# Designing a minibinder for a Mesorhizobium KTSC domain protein

The target is a KTSC domain-containing protein from an unclassified Mesorhizobium, possibly one domain of it. The binder is a helical, 94-residue minibinder.

Target sequence: MPSTSIRKMEYDLDRRTLSVWFVASGKRYEFEGVPPETFAAFRAAFAKGRYFNDHIRNNFRYRLVASDSDPG

Starting binder: DEAFIIYLLSNAIQFKEFVRRLRNDKSLSKSEKRAKVEMRKDSFFSISFDALKILKKNRKSKKARRIYRRFKIIYKIVKPIIKAMVKDFYKHLQ

In silico complex, binder last:
Amino acid sequence: MPSTSIRKMEYDLDRRTLSVWFVASGKRYEFEGVPPETFAAFRAAFAKGRYFNDHIRNNFRYRLVASDSDPG
Amino acid sequence: DEAFIIYLLSNAIQFKEFVRRLRNDKSLSKSEKRAKVEMRKDSFFSISFDALKILKKNRKSKKARRIYRRFKIIYKIVKPIIKAMVKDFYKHLQ
């Protein structure tokens, strides 16, 4: 199993919205207009940080979501 | 392999230019600039963290141990530079 610095990813198919949480910062980013096949490829990637940098970061509009989660 | 080191250095060099261009981009709000610099920082450290774990796990040969040590040394030098660039960016954003 590939280890990753990405804590969690969630995808809403109907809205085509991808959320990505980073381990070190705890920050969540929300990406718009992400095709389901792109999410599937991202989920399957061995080096998820590299895939994110190469294929997600610059290819979709996104925003930094203010943290609203408790520590659990 | 040495590809991890090349990728780390390339990303660090690109980070400097990224911050310069972002600071000068008048089409973006302060909020958008904050999101972009935080994203680039998170991406850089995510790549670095994954690389460290992979290299640490694959220390079976003399060559592989050397690559791991070199990556660690370079990362220790680069990490505070990246953090300083982000700090300076925020200083001028406000």
């Amino acid at each position: 199993m590939p280890s990753t610095s990405i804590r969690k990813m969630e995808y809403d198919l109907d809205r085509r919205t991808l959320s990505v949480w980073f381990v070190a910062s705890g920050k969540r980013y929300e990406f718009e207009g992400v095709p389901p096949e792109t999410f599937a490829a991202f989920r399957a990637a061995f080096a998820k940080g590299r895939y994110f940098n190469d294929h997600i970061r610059n290819n979709f509009r996104y925003r930094l979501v203010a943290s609203d989660s408790d520590p659990g | 392999d040495e590809a991890f080191i090349i990728y780390l250095l390339s990303n660090a060099i690109q980070f400097k230019e990224f911050v310069r261009r972002l600071r000068n981009d008048k089409s973006l709000s302060k909020s958008e600039k904050r999101a972009k610099v935080e994203m680039r920082k998170d991406s850089f450290f995510s790549i670095s963290f994954d690389a460290l774990k992979i290299l640490k796990k694959n220390r079976k040969s003399k060559k592989a141990r050397r690559i791991y040590r070199r990556f660690k040394i370079i990362y220790k030098i680069v990490k505070p530079i990246i953090k300083a660039m982000v700090k300076d960016f925020y200083k001028h954003l406000q």

The target site combines an aromatic patch (Phe22, Tyr29, Phe52, Tyr62), a helical stretch from Lys48 to Asp54, and the N-terminal loop. The binder's second helix makes most of the contacts.

All structures and binding effects here are computed estimates that await experimental confirmation. Each candidate is compared with the parent, the best design so far. Mutations always refer to the binder.

## p.Met39Glu and p.Lys53Glu

This candidate is predicted to bind far more weakly than the parent, and is dropped. In the second helix, Met39 packs against target Tyr29, Phe31, Phe52, Arg57 and Tyr62, while Lys53 has no steady partner. The mutant has no reliable pose. Burying a charge among aromatic rings is a plausible cause, although the two mutations are not separated.

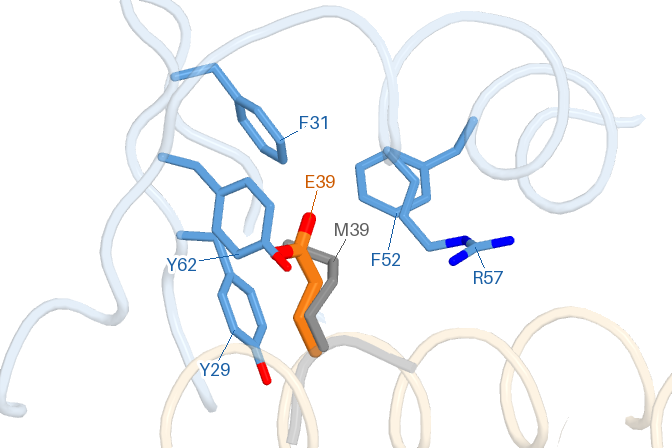
p.Met39Glu overlaid on the parent's pose near target Tyr29, Phe52 and Tyr62, with the old side chain gray, the new one orange and target residues blue. These views use one predicted model apiece and draw its polar contacts as dashes; the text follows the consensus of the predictions, so the two can differ.

## p.Ser46Arg

Set against the parent, p.Ser46Arg shows far inferior predicted binding and is discarded. Ser46, in the second helix, hydrogen-bonds to target Ser5 and rests against Phe22. With arginine, no dependable pose emerges, suggesting too little room for a long, charged side chain.

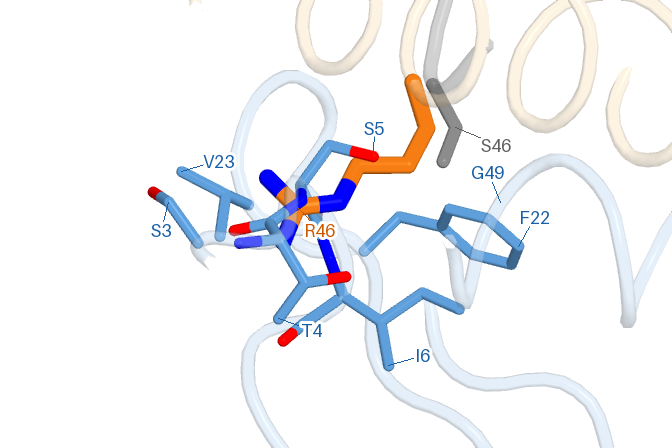
p.Ser46Arg overlaid on the parent's pose near target Ser5 and Phe22.

## p.Glu38Ser

With p.Glu38Ser, predicted recognition of the target is essentially unaltered, so the parent stays. This second-helix glutamate forms a salt bridge with target Lys27. Serine substitutes hydrogen bonds to Lys27 and Tyr29, so the charge appears dispensable.

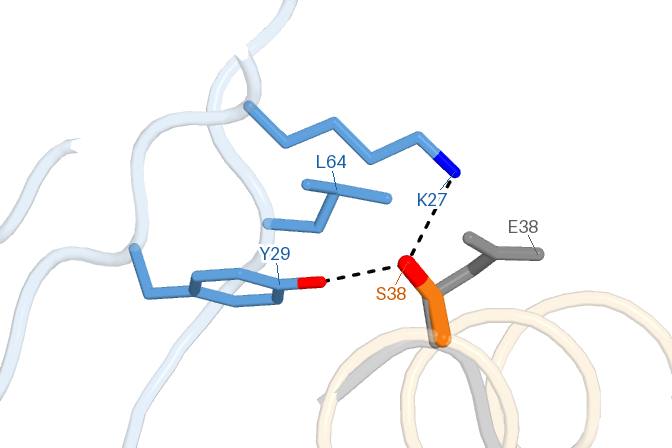
p.Glu38Ser beside target Lys27 and Tyr29.

## p.Phe4Asp

Built from the parent, p.Phe4Asp is the stronger predicted binder and becomes the new parent. Phe4, in the first helix, has no steady target contact, whereas aspartate just reaches target Arg50. Charge attraction may help, though so faint a contact is an incomplete explanation.

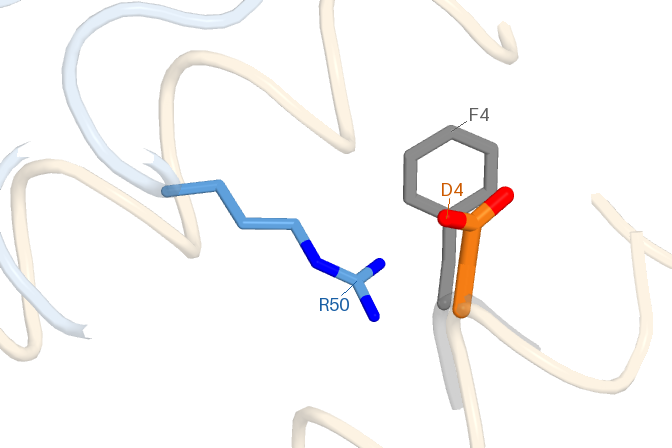
p.Phe4Asp near target Arg50.

## p.Ile47Ala

In the predictions, p.Ile47Ala looks like an improvement, and it is carried forward. Ile47, in the second helix, lies against target Gly49 and Asn53. Alanine keeps only Asn53, and binder Met39 loses touch with target Phe31. Despite these losses, a smaller side chain may let the helices sit together more comfortably.

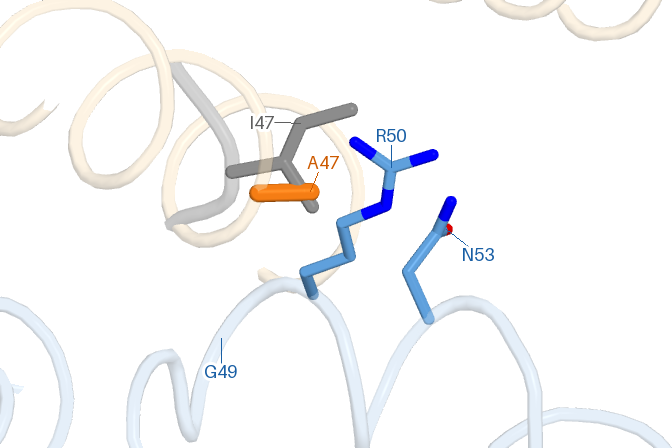
p.Ile47Ala facing target Gly49, Arg50 and Asn53.

## p.Ser43Ala and p.His92Met

This candidate and the parent are predicted to bind about equally, so the parent stays. Ser43, in the second helix, meets target Phe52 and Arg57 and hydrogen-bonds to Asn53. Alanine keeps the packing without that bond. Third-helix position 92 makes no steady contact with either side chain.

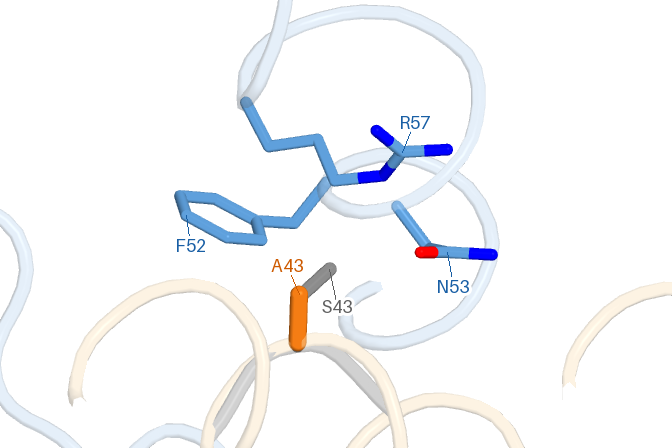
p.Ser43Ala beside target Phe52, Asn53 and Arg57.

## p.Ala47Gly

Against the parent, p.Ala47Gly has far inferior computed binding and is rejected. Alanine rests on target Asn53, but glycine only grazes Gly49, Arg50 and Asn53. Binder Tyr7 also loses its packing against target Asp54, despite gains elsewhere. Alanine's methyl group probably both fills a small space and stabilizes the helix.

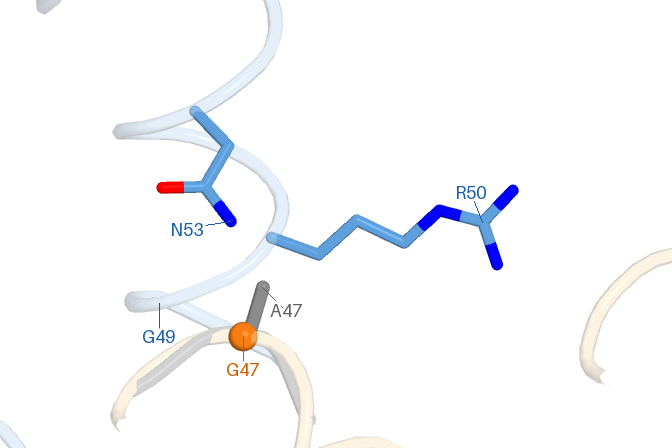
p.Ala47Gly facing target Gly49, Arg50 and Asn53.

## p.Met39Gln

With p.Met39Gln, predicted recognition deteriorates sharply, and the parent stays. Methionine nestles among target Tyr29, Phe52, Arg57 and Tyr62, whereas glutamine yields no trustworthy pose. The side chains are similar in size, so this single mutation points to a need for hydrophobicity.

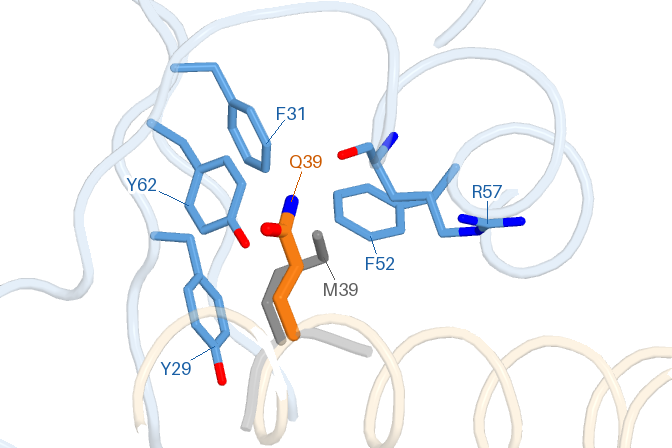
p.Met39Gln overlaid on the parent's pose among target Tyr29, Phe52, Arg57 and Tyr62.

## p.Ser31Lys and p.Ser43Ala

This candidate is predicted to be neither appreciably stronger nor weaker than the parent, and is not kept. Position 31, in the second helix, has no steady target contact before or after. Ala43 packs against target Phe52, Asn53 and Arg57, again suggesting that serine's hydrogen bond is optional.

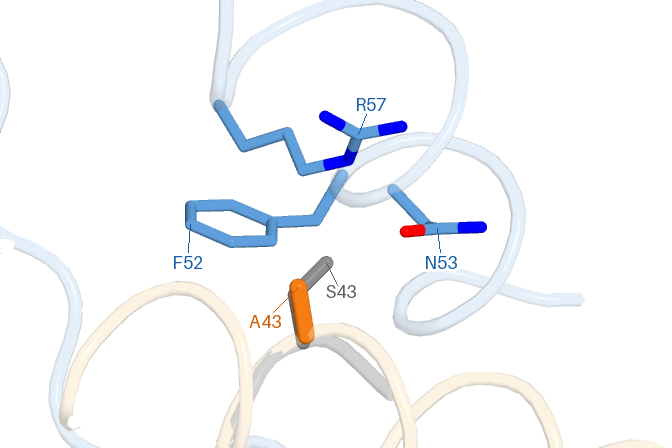
p.Ser43Ala beside target Phe52, Asn53 and Arg57.

## p.Ala35Val and p.Ser46Ala

This pair looks like a step forward in predicted binding and becomes the parent. Both sit in the second helix. Ala35 only brushes target Tyr29, Tyr62 and Leu64, whereas valine packs against Leu64. Ala46 stays against target Phe22 and, lacking serine's hydroxyl, bonds to Ser5 through the backbone. Better hydrophobic contact or a steadier helix could contribute, but neither mutation can be credited alone.

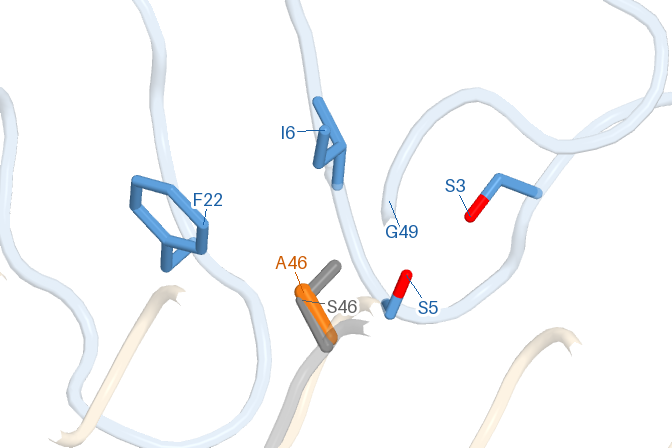
p.Ser46Ala near target Ser5 and Phe22.

## p.Asn11Ser and p.Ala47Glu

This candidate is expected to bind far more weakly than the parent and is dropped. First-helix position 11 loses a faint contact with target Asn53. Glu47 replaces alanine's simple packing with a salt bridge to target Arg50 and a hydrogen bond to Asn53, but binder Tyr7 loses its hydrogen bonds to target Asn53 and Asp54. That disruption may outweigh the new bonds, though either mutation could be responsible.

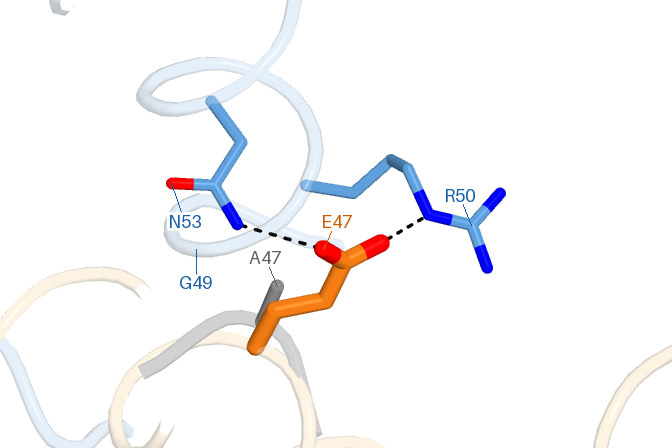
p.Ala47Glu facing target Gly49, Arg50 and Asn53.

## p.Met39Lys and p.Ser43Asn

Set against the parent, this pair is far inferior in predicted binding and is discarded. Met39 and Ser43 both contact target Phe52 and Arg57, and the mutant has no reliable pose. Lysine in the aromatic pocket would fit the earlier pattern, but the larger asparagine may also interfere.

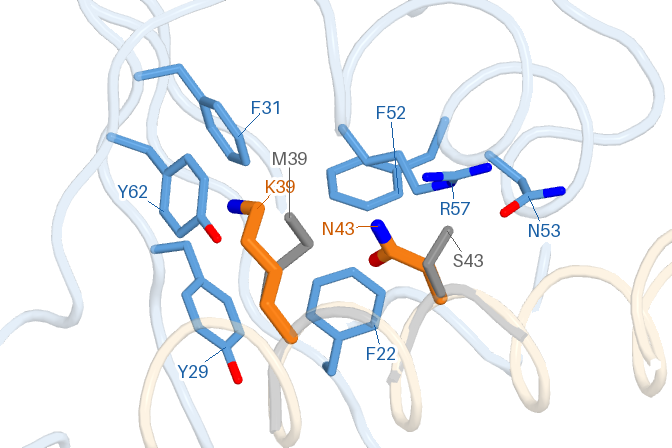
p.Met39Lys and p.Ser43Asn overlaid on the parent's pose near target Tyr29, Phe52, Asn53 and Arg57.

## p.Arg40Trp and p.Lys53Asn

With both mutations, predicted recognition deteriorates greatly, so the parent stays. Arg40, in the second helix, lies against target Arg57 despite their like charges. Tryptophan removes that repulsion and also reaches Asn58. However, binder position 53 loses the hydrogen bond it has by now formed with target Thr4, and binder Tyr7, Glu38 and Ala47 lose packing. Despite new hydrogen bonds elsewhere, the fit seems disturbed, with neither mutation singled out.

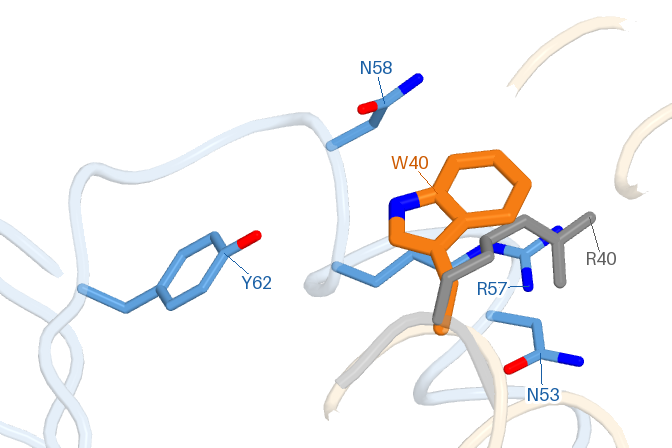
p.Arg40Trp beside target Arg57 and Asn58.

## p.Asp50Tyr

Built from the parent, p.Asp50Tyr is by far the weaker predicted binder and is rejected. Asp50, in the second helix, hydrogen-bonds to target Ser3, Ser5 and the Gly49 backbone. Tyrosine instead packs against target Phe46 and Ala47 and bonds to the Phe46 backbone, while binder Ile54 loses its contact with Phe46. A bulky ring apparently cannot replace the compact polar network.

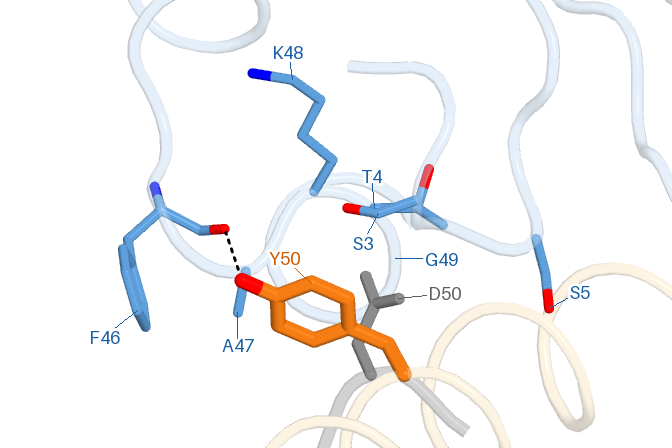
p.Asp50Tyr near target Ser3, Ser5, Phe46, Ala47 and Gly49.

## p.Glu38Val

In the predictions, p.Glu38Val looks like a wash, and the parent stays. Glutamate now merely leans on target Lys27, and valine packs against both Lys27 and Tyr29. Together with serine, this suggests a tolerant position.

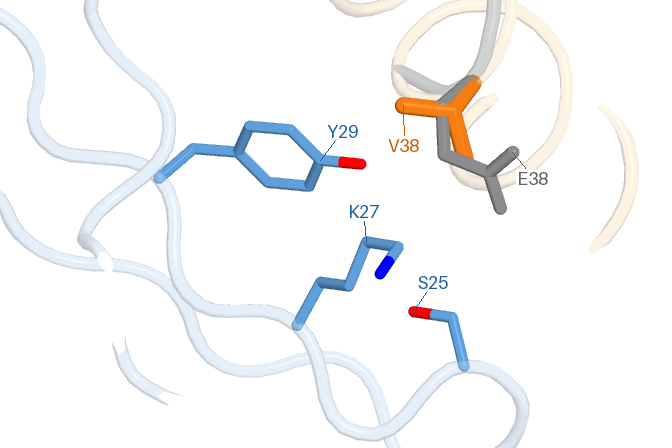
p.Glu38Val beside target Lys27 and Tyr29.

## p.Met39Leu

The p.Met39Leu candidate is predicted to bind about as well as the parent, which is retained. Leucine keeps methionine's contacts and adds target Phe22 and Phe31, consistent with a hydrophobic pocket. Those gains may be offset as binder Ala46 and Asp50 lose hydrogen bonds to target Ser5 and binder Ala47 loses its packing on target Asn53.

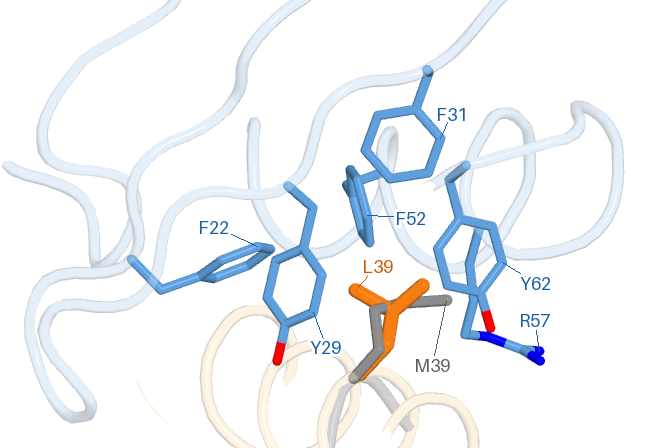
p.Met39Leu among target Phe22, Tyr29, Phe31, Phe52 and Tyr62.

## p.Ala47Asn

Against the parent, p.Ala47Asn shows far inferior modelled binding and is dropped. Asparagine leans on target Arg50 instead of Asn53. It is larger, more polar and less helix-friendly than alanine, any of which could hurt here.

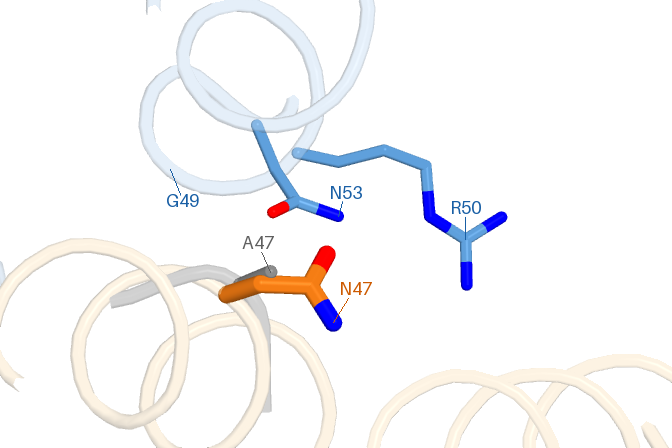
p.Ala47Asn facing target Gly49, Arg50 and Asn53.

## The final design

The best design carries p.Phe4Asp, p.Ala35Val, p.Ser46Ala and p.Ile47Ala. It is predicted to bind far better than the start, with a confidently modelled interface in which binder Asp4 forms a salt bridge with target Arg50.

Final binder: DEADIIYLLSNAIQFKEFVRRLRNDKSLSKSEKRVKVEMRKDSFFAASFDALKILKKNRKSKKARRIYRRFKIIYKIVKPIIKAMVKDFYKHLQ

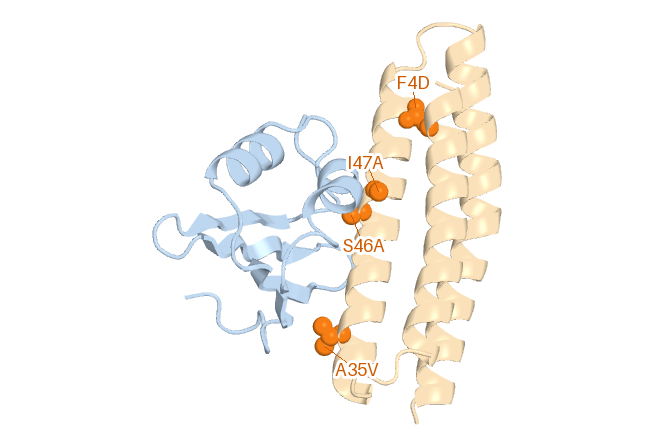
The final complex, with the target pale blue, the binder pale orange and side chains that differ from the start as orange spheres.

## What the target wants

The predictions favor a hydrophobic anchor, methionine or leucine, at binder position 39, and aspartate at 50 to bond with target Ser3, Ser5 and Gly49. They favor small residues along the same helical face: serine or alanine at 43 and 46, and alanine at 47. Aspartate at 4 suits target Arg50. Valine at 35 suits target Leu64, although it is tested only alongside Ala46. Position 38 is flexible in its demands.

Binder Tyr7 and Asp42 are never mutated, but their hydrogen bonds, to target Asn53 and Asp54 and to target Ser25 and Tyr29 respectively, look worth preserving.

The predictions disfavor polar or charged residues at binder position 39, arginine at 46, tyrosine at 50, and either glycine or larger side chains at 47. A new contact is of little use if it costs the existing fit.